# Mutating an antibody Fv against the S1 motif domain of ribosomal protein bS1

The target is the S1 motif domain of small ribosomal subunit protein bS1 from Escherichia coli O6:H1.

Target sequence: GSIVRGVVVAIDKDVVLVDAGLKSESAIPAEQFKNAQGELEIQVGDEVDVALDAVEDGFGETLLSRE

Starting Fv, numbered sequentially along each chain: VH: QVQLKESGPGLVQPSQTLSLTCTVSGFSITDETMNWVRQATGRGLEWMGGVGADGYTLYNSALKSRLTITRDTSKSQVFLKMHSLQSEDTATYYCARPSVDLEGLTFYIDAWGQGTTVTVSS VL: DIQMTQSPASLSASLGETVTIECRASEDIEDSLAWYQQKPGKSPQLLIYNADTLDTGVPSRFSGSGSGTQYSLKINSLQSEDVASYFCQHSDNFRYTFGGGTKLELK

Structure prediction before any mutation:
Amino acid sequence: GSIVRGVVVAIDKDVVLVDAGLKSESAIPAEQFKNAQGELEIQVGDEVDVALDAVEDGFGETLLSRE
Amino acid sequence: QVQLKESGPGLVQPSQTLSLTCTVSGFSITDETMNWVRQATGRGLEWMGGVGADGYTLYNSALKSRLTITRDTSKSQVFLKMHSLQSEDTATYYCARPSVDLEGLTFYIDAWGQGTTVTVSS
Amino acid sequence: DIQMTQSPASLSASLGETVTIECRASEDIEDSLAWYQQKPGKSPQLLIYNADTLDTGVPSRFSGSGSGTQYSLKINSLQSEDVASYFCQHSDNFRYTFGGGTKLELK
């Protein structure tokens, strides 16, 4: 998929929500943003580059993952 | 041991404001998205809204105009305030902790409070 | 908005029978579906998530299946403690939609 720039809008223990200019926010597993100590390396407001997965054609959420 | 306990008035009058408190033990709510769900007698479950980290909130569009959900992490508490009560607001109110299956990115509720019944009398 | 339709609304069955409860989504929900059991006078409890994965401690006589828009909860060899209402649930991130419920009673 394509790489898009998004903004972190919410952080939960399991997922990070990213606004990448799509129809709705996209959820990315929080583990993808953790260092070796398990600490999150991002905060709300950060810009992140994410790979856009093309898993949906008009139904459901677009799944994004960090590179 | 995970516990969620709702508290509030049992009986309220129409047009009044409902205030409920959910007190949590056995886990920290700092990084949780905590929710309220209600169930009217003889009706299904209705998700009302939630509050999470950094004050991020999400509300059921049908309730948004009169609903405010807040939290106090230092007291391990989540609050619901709902204005302009009517008889159809009579229900059992639950606070709820979500979880997510990361493989399918499916969100569900893995812990429910015991519920508190609120009756709006005419 | 996605709508969840459960059927039947109520059913009666005998001990030892197998029962099936259906849940239909208004569009493809890609297995994003959970099932809850609510015994009389109690809070709901999670039974199944991700359509077919049993929560810890749930008896193996419960199973979930389905895909796309059509999902089922199956109870093999019905026990008296299975008298309850059952709800399916879909989520769109932190937004939740529940089915209307199925009340299961013993004959």
């Amino acid at each position: 998929g394509s790489i898009v720039r998004g903004v972190v809008v919410a952080i939960d223990k399991d997922v990070v929500l990213v606004d990448a200019g799509l129809k709705s926010e996209s959820a990315i597993p929080a583990e993808q943003f953790k260092n070796a100590q398990g600490e999150l390396e991002i905060q709300v407001g950060d810009e992140v580059d994410v790979a856009l997965d093309a898993v949906e054609d008009g139904f459901g959420e677009t799944l994004l993952s960090r590179e | 041991q995970v516990q969620l306990k709702e508290s509030g008035p049992g009986l309220v009058q129409p047009s009044q404001t409902l205030s409920l408190t959910c007190t949590v033990s056995g886990f920290s709510i700092t990084d949780e998205t905590m929710n309220w769900v209600r169930q009217a007698t003889g009706r299904g479950l209705e998700w009302m809204g939630g509050v999470g980290a950094d004050g991020y909130t999400l509300y059921n569009s049908a309730l948004k105009s009169r609903l405010t959900i807040t939290r106090d992490t230092s007291k391990s508490q989540v609050f619901l305030k709902m204005h302009s009560l009517q008889s159809e607001d009579t229900a059992t109110y639950y606070c709820a902790r979500p979880s997510v299956d990361l493989e399918g990115l499916t969100f569900y509720i893995d812990a429910w409070g015991q519920g508190t019944t609120v009756t709006v009398s005419s | 908005d996605i709508q969840m339709t459960q059927s039947p609304a109520s059913l009666s069955a005998s001990l030892g029978e197998t029962v099936t409860i259906e849940c239909r989504a208004s569009e493809d929900i890609e297995d994003s579906l959970a099932w809850y059991q609510q015994k009389p006078g109690k809070s709901p409890q999670l039974l199944i998530y991700n359509a077919d994965t049993l929560d810890t401690g749930v008896p193996s006589r419960f199973s979930g299946s389905g895909s796309g828009t059509q999902y089922s909860l199956k109870i093999n060899s019905l026990q008296s403690e299975d008298v309850a209402s059952y709800f399916c649930q879909h989520s769109d991130n932190f937004r939740y939609t529940f089915g209307g419920g199925t009340k299961l009673e013993l004959k």

All structures here are computed, and every outcome rests on a predicted interface score, not a measured affinity.

## Round 1

Heavy-chain G104H leaves the score essentially level with the starting design, which remains the incumbent. Neither glycine nor histidine at this CDR-H3 position makes steady contact with the target, so the added ring appears to have nothing to engage.

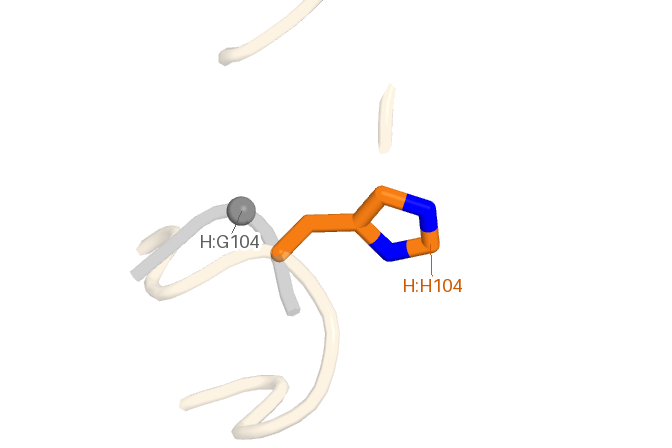
Heavy-chain G104H, with no target residue near enough to draw; close-ups show old side chains in gray, new ones in orange and target residues in blue. Here and below, any dashes link polar atoms that lie close in one sampled model; the discussion ignores those that don't recur across predictions.

## Round 2

Heavy-chain F107L is far inferior by the score and is dropped. Phe107, in CDR-H3, rests against target Val15, whereas the leucine variant cannot be placed reliably. Leucine is also hydrophobic, which suggests that the ring's size or flat shape matters.

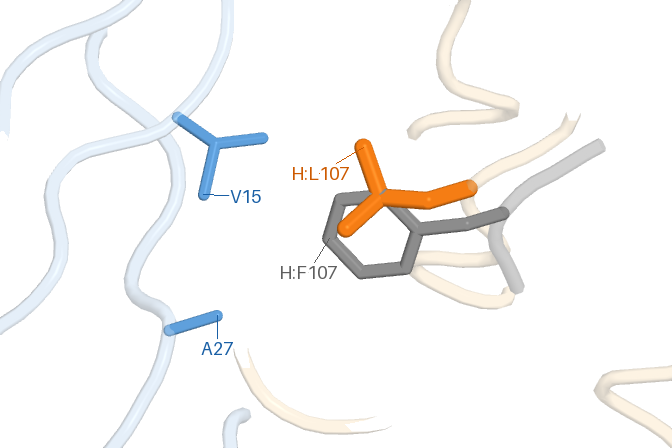
Heavy-chain F107L beside target Val15 and Ala27.

## Round 3

Heavy-chain D31S+T33R+A53V ties with the incumbent and is not kept. In CDR-H1, Asp31 has a backbone hydrogen bond with target Lys13, and Thr33 hydrogen-bonds to target Asp12. Their replacements only graze those residues, and Val53 in CDR-H2 merely brushes target Ile11 and Asp12.

The pose shifts, and gains elsewhere may offset the losses. Heavy-chain Asp54 and light-chain Asn93 hydrogen-bond to the target backbone at Ile11 and Ala27, respectively, while light-chain Arg95 forms a salt bridge with target Glu25.

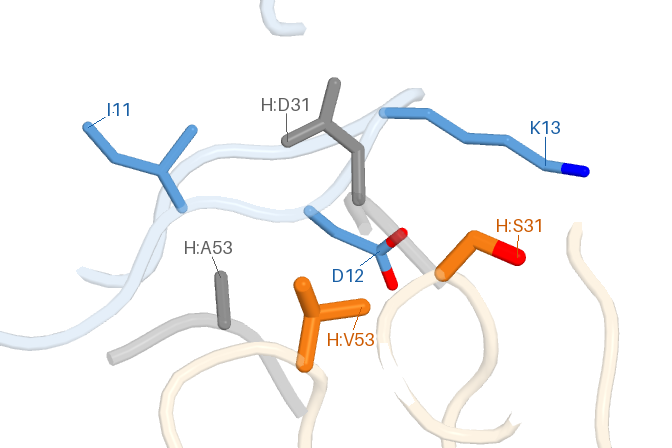
Heavy-chain D31S and A53V near target Ile11, Asp12 and Lys13.

## Round 4

By the score, heavy-chain T33L+D54Y+F107H is inferior, so the incumbent stands. Leucine cannot reproduce Thr33's side-chain hydrogen bonding to target Asp12, tyrosine adds bulk beside target Val44, and histidine puts a more polar ring where Phe107 meets target Val15. The modelled pose is uncertain, and no single mutation can be blamed.

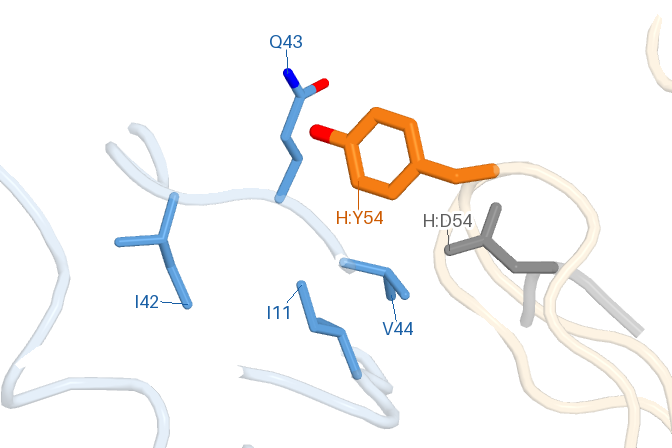
Heavy-chain D54Y with target Ile11, Ile42, Gln43 and Val44.

## Round 5

Heavy-chain L102H also proves inferior and is discarded. Leu102, in CDR-H3, lies against target Asp14 and Pro29. The variant has no dependable pose, but a flexible aliphatic side chain plausibly fits beside the proline better than a polar ring.

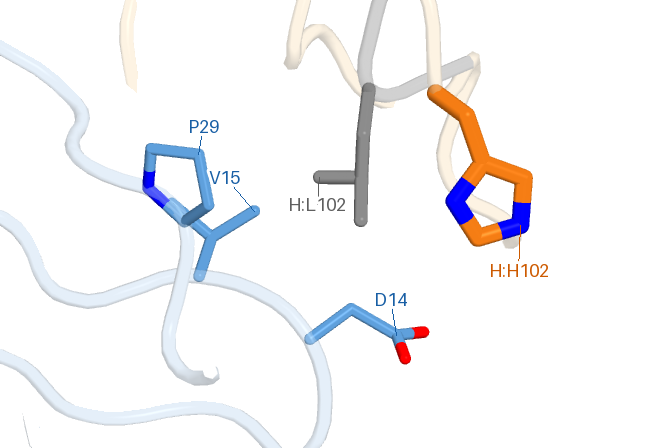
Heavy-chain L102H near target Asp14, Val15 and Pro29.

## Round 6

Light-chain F94N gives a far inferior score and goes no further. Phe94, in CDR-L3, covers target Asp12, Val15 and Leu17. With asparagine, the prediction settles on no convincing arrangement, probably because a small amide cannot bury that hydrophobic valine and leucine.

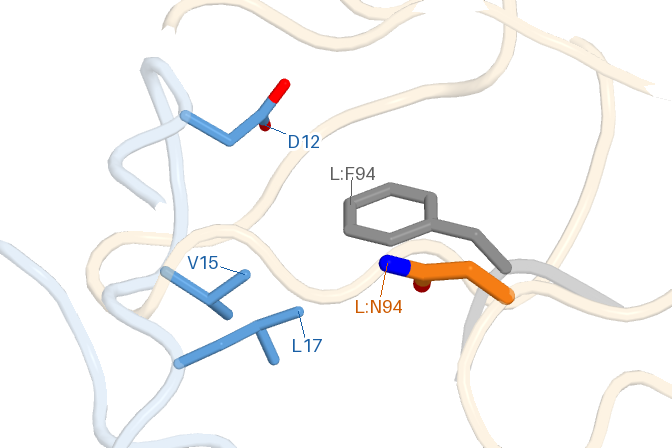
Light-chain F94N, overlaid on the earlier design's pose, with target Asp12, Val15 and Leu17.

## Round 7

Heavy-chain E32D+D54F+Y56F scores about even with the incumbent, which stays. Asp32 preserves Glu32's salt bridge to target Lys13, along with its unfavorable proximity to target Asp12. In CDR-H2, Phe54 extends contact from target Val44 to Ile11 and Gln43, while Phe56 keeps target Ala10 but loses Leu17. Light-chain Asn93 now touches that leucine, and light-chain Arg95 pairs with target Glu25. The added contacts bring no net advantage.

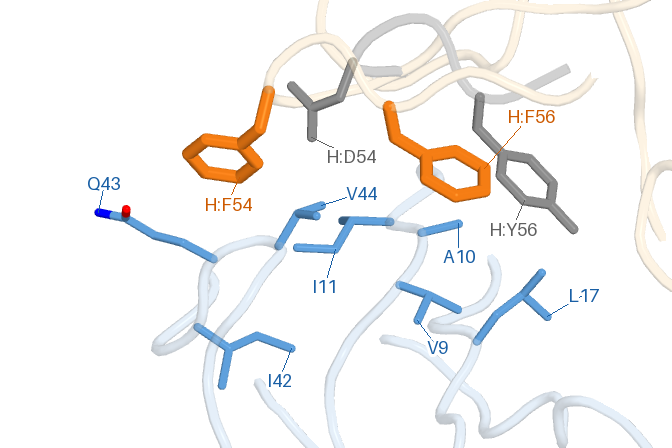
Heavy-chain Y56F and D54F among target Ala10, Ile11, Leu17, Gln43 and Val44.

## Round 8

Heavy-chain L102F + light-chain D92E is inferior by the score and is set aside. Phenylalanine enlarges the side chain facing target Asp14 and Pro29, while glutamate retains the CDR-L3 negative charge near target Glu61. Without a trustworthy pose, either could be responsible, although round 5 also hints that rings suit heavy-chain position 102 poorly.

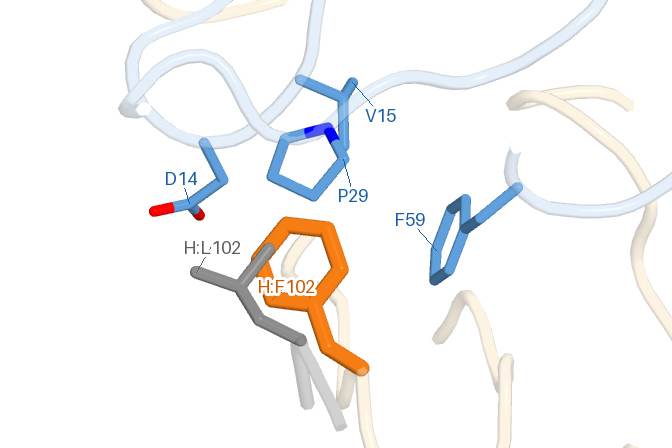
Heavy-chain L102F with target Asp14, Val15, Pro29 and Phe59.

## Round 9

Heavy-chain Y56F alone makes no appreciable difference to the score and is not adopted. As in round 7, the ring stays against target Ala10 and loses Leu17. The tyrosine hydroxyl seems dispensable in this background.

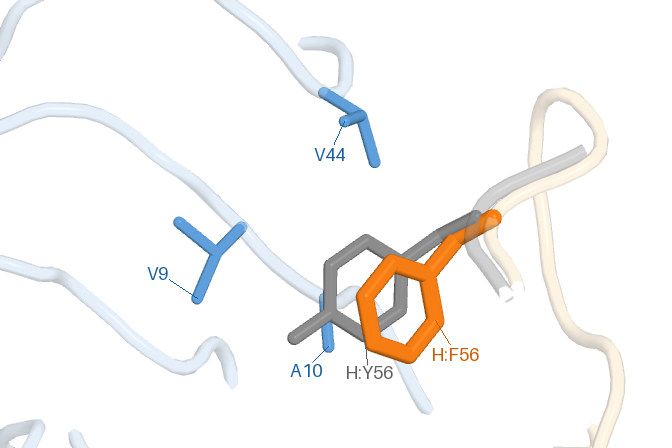
Heavy-chain Y56F near target Val9, Ala10 and Val44, with the old binder overlaid on the new pose.

## Round 10

Heavy-chain D31N+T33R+A53G is superior by the score and becomes the incumbent. Asn31 keeps the backbone hydrogen bond with target Lys13 while removing a negative charge. Arg33 replaces threonine's hydrogen bonding with a salt bridge to target Asp12. Gly53 hydrogen-bonds through its backbone to that same aspartate, where alanine only skimmed target Ile11. Heavy-chain Phe107 also reaches target Ala27, and light-chain Asn93 touches target Ser26 and bonds to the Ala27 backbone.

Round 3 includes Arg33 without a gain, so its neighbors evidently matter. Glycine may allow a closer approach than valine, but the credit belongs to the combination.

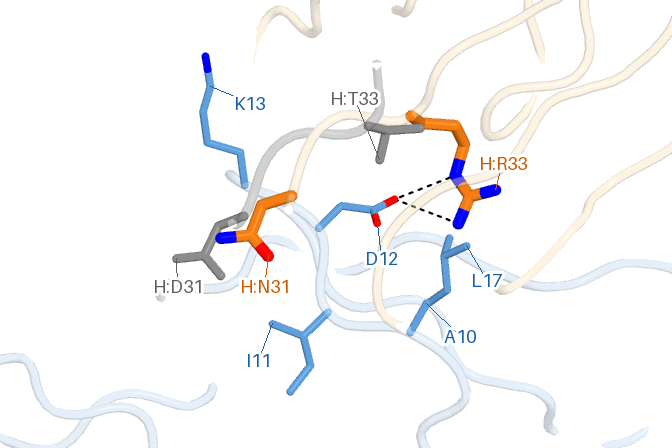
Heavy-chain D31N and T33R with target Ile11, Asp12 and Lys13.

## Round 11

Heavy-chain N31F+L105I is far inferior to the new incumbent and is rejected. Phe31 retains the contact and backbone hydrogen bond with target Lys13, and Ile105 in CDR-H3 meets target Pro29 just as leucine does. These contacts do not explain the drop.

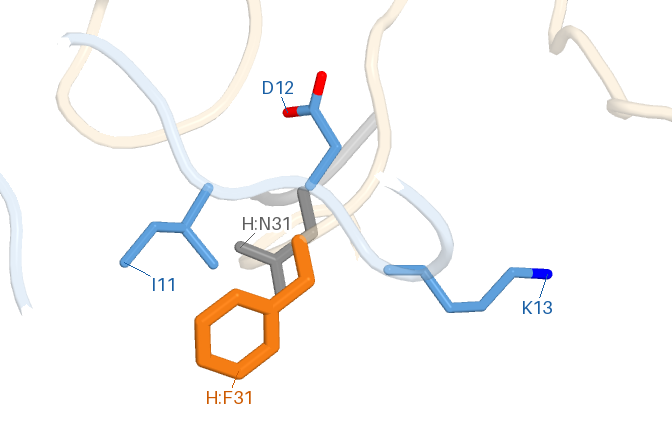
Heavy-chain N31F beside target Ile11, Asp12 and Lys13.

## Round 12

Heavy-chain D54N earns a superior score and takes over as the incumbent. Asn54 stays against target Val44 and adds a hydrogen bond to the backbone of target Ile11, while heavy-chain Asn31 gains contact with target Asp12. A neutral amide, able to donate and accept hydrogen bonds, probably suits this largely nonpolar spot better than a carboxylate.

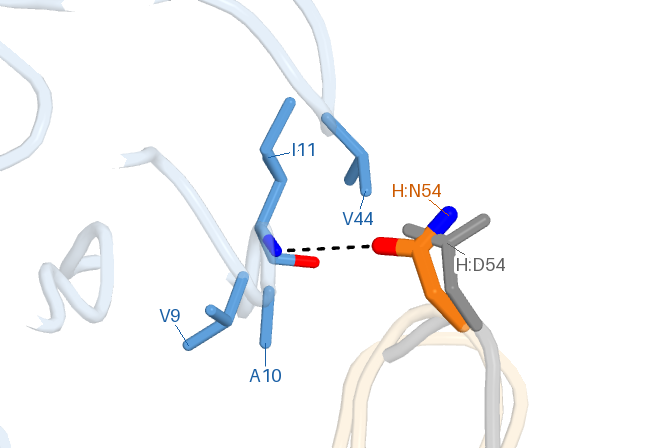
Heavy-chain D54N with target Val9, Ala10, Ile11 and Val44.

## Round 13

With heavy-chain R33W+N54F, the score is far inferior, and the incumbent holds. The pair removes both the charge that pairs with target Asp12 and the amide that bonds to target Ile11, and no reliable complex emerges. Phe54 is tolerated in round 7, which casts suspicion on Trp33, though the background differs.

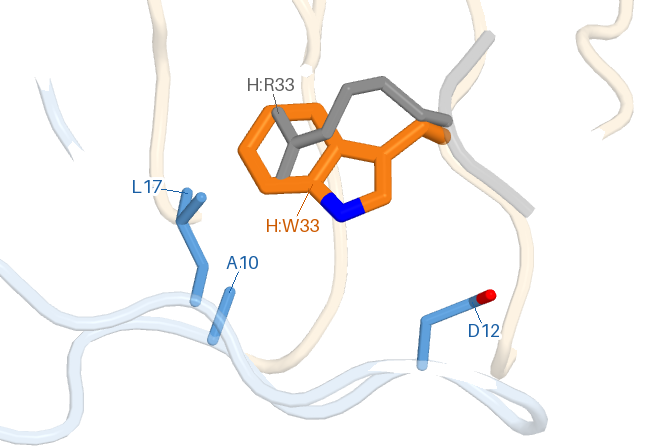
Heavy-chain R33W near target Ala10, Asp12 and Leu17.

## Round 14

Heavy-chain G53A+Y56I is likewise far inferior and is not retained. In the incumbent, Gly53 bonds to target Asp12, while Tyr56 now lies along target Val9, Ala10 and Glu25 and hydrogen-bonds to the glutamate. The variant's placement is unresolved. Restoring alanine's methyl group may crowd the site beside heavy-chain Arg33, and isoleucine offers neither ring nor hydroxyl.

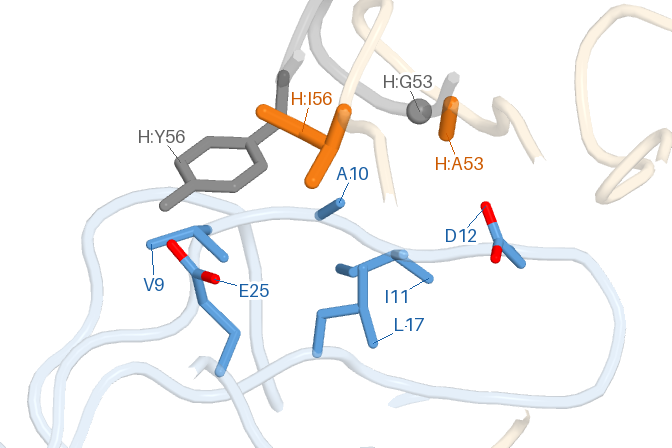
Heavy-chain Y56I and G53A with target Val9, Ala10, Asp12 and Glu25.

## Round 15

The score rates heavy-chain R33H+G104F inferior, leaving the incumbent in place. Histidine, shorter than arginine and mostly neutral, loses the salt bridge and hardly reaches target Asp12. Phe104 finds no steady partner, where glycine just grazes target Phe59. Heavy-chain Leu58 and Val100 and light-chain Arg95 lose contact with target Glu25, Asp14 and Ser24, respectively, although light-chain Asn93 gains a bond to the Glu25 backbone. The missing salt bridge is a likely contributor.

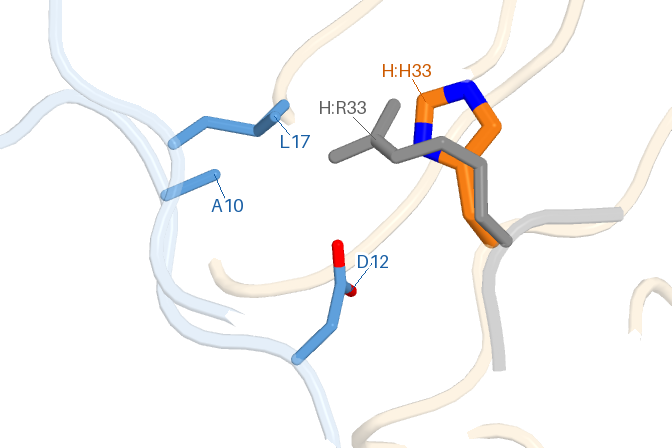
Heavy-chain R33H beside target Ala10, Asp12 and Leu17.

## Round 16

Heavy-chain N31H+E32Y+R33A comes out far inferior by the score and is abandoned. It replaces the asparagine lying against target Asp12 and Lys13, and removes the salt bridges from Glu32 to target Lys13 and from Arg33 to target Asp12. The binder's position becomes uncertain, consistent with a need for charge pairing here.

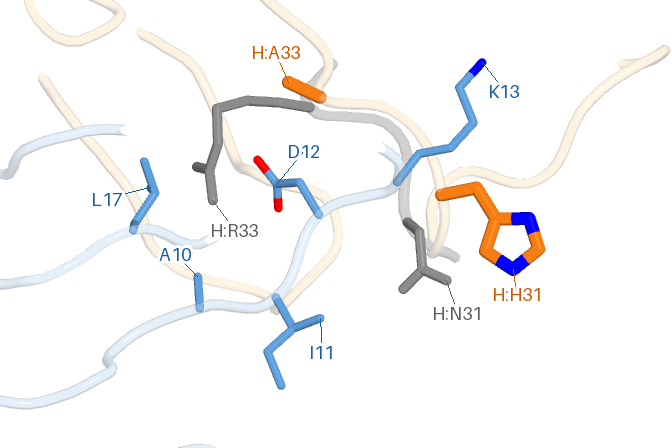
Heavy-chain N31H and R33A, overlaid on the earlier design's pose, with target Asp12 and Lys13.

## Round 17

Heavy-chain V100P+F107I yields a far inferior score, so the incumbent is unchanged. In CDR-H3, Val100 touches target Asp14, and Phe107 spans target Val15 and Ala27. The variant has no credible docking geometry. Proline may distort the loop, while isoleucine repeats the loss of the aromatic ring seen in round 2.

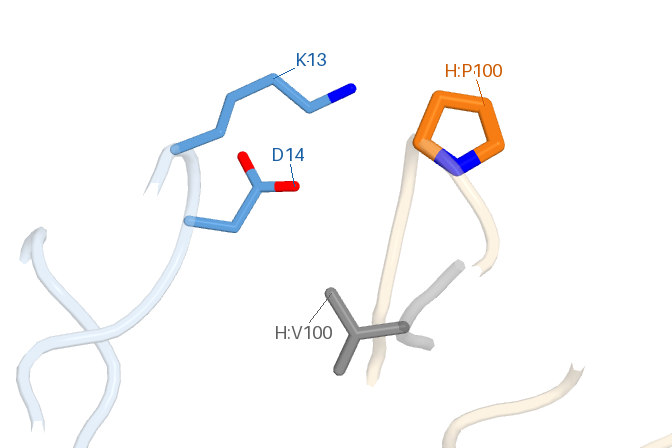
Heavy-chain V100P, overlaid on the earlier design's pose, near target Lys13 and Asp14.

## Round 18

Heavy-chain G55D + light-chain D92S is superior by the score and replaces the incumbent. Heavy-chain position 55, in CDR-H2, has no steady target contact before or after. Light-chain Asp92 brushes target Glu56, and Ser92 brushes target Glu61. Meanwhile, heavy-chain Asn54 moves its hydrogen bond from the target's Ile11 backbone to that of Val9 and gains contact with Ala10. Reduced repulsion near the target's glutamates or a subtly reshaped CDR-H2 could explain the gain, but neither mutation is tested alone.

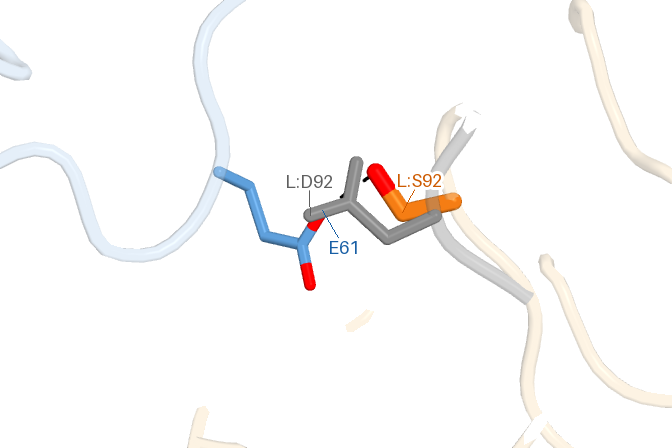
Light-chain D92S near target Glu61, with the old binder overlaid on the new pose.

## The final design and what the target wants

The best design overall carries heavy-chain D31N+T33R+A53G+D54N+G55D and light-chain D92S. It is far superior to the start by the score, and its interface is predicted with confidence.

Final sequence: VH: QVQLKESGPGLVQPSQTLSLTCTVSGFSITNERMNWVRQATGRGLEWMGGVGGNDYTLYNSALKSRLTITRDTSKSQVFLKMHSLQSEDTATYYCARPSVDLEGLTFYIDAWGQGTTVTVSS VL: DIQMTQSPASLSASLGETVTIECRASEDIEDSLAWYQQKPGKSPQLLIYNADTLDTGVPSRFSGSGSGTQYSLKINSLQSEDVASYFCQHSSNFRYTFGGGTKLELK

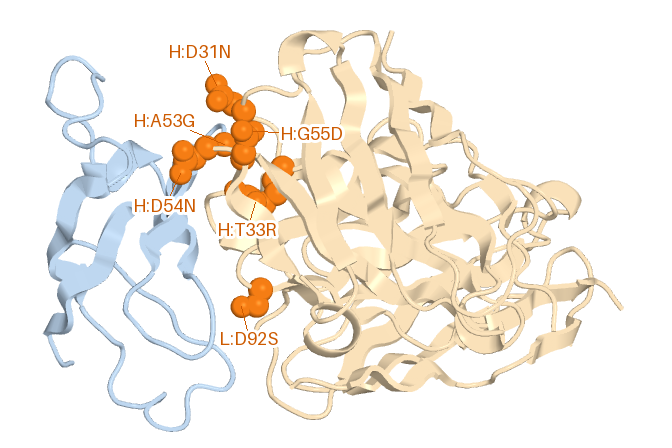
The whole final complex, with the target in pale blue, the binder in pale orange and side chains that differ from the start as orange spheres.

The predictions favor complementary charges at target Asp12 and Lys13, supplied by heavy-chain Arg33 and an acidic residue at heavy-chain position 32. Arginine helps in the company of heavy-chain Asn31 and Gly53, whose backbones also bond to these target residues. Along target Val9, Ala10 and Val44, the preference is for a neutral amide at heavy-chain position 54, with an aromatic ring at 56.

Hydrophobic cover is favored too: light-chain Phe94 over target Val15 and Leu17, heavy-chain Phe107 by target Ala27, and heavy-chain Leu102 and Leu105 at target Asp14 and Pro29. Light-chain Asn93 bonds to the target's Ala27 backbone, while light-chain Arg95 and heavy-chain Tyr56 provide polar partners for target Glu25. A neutral light-chain residue 92 may help near target Glu61.

The predictions argue against replacing either phenylalanine with a smaller side chain, putting a ring at heavy-chain position 102, or giving up Arg33 once its salt bridge forms, although several of these lessons rest on combined mutations. Added bulk at heavy-chain position 104 shows no predicted benefit.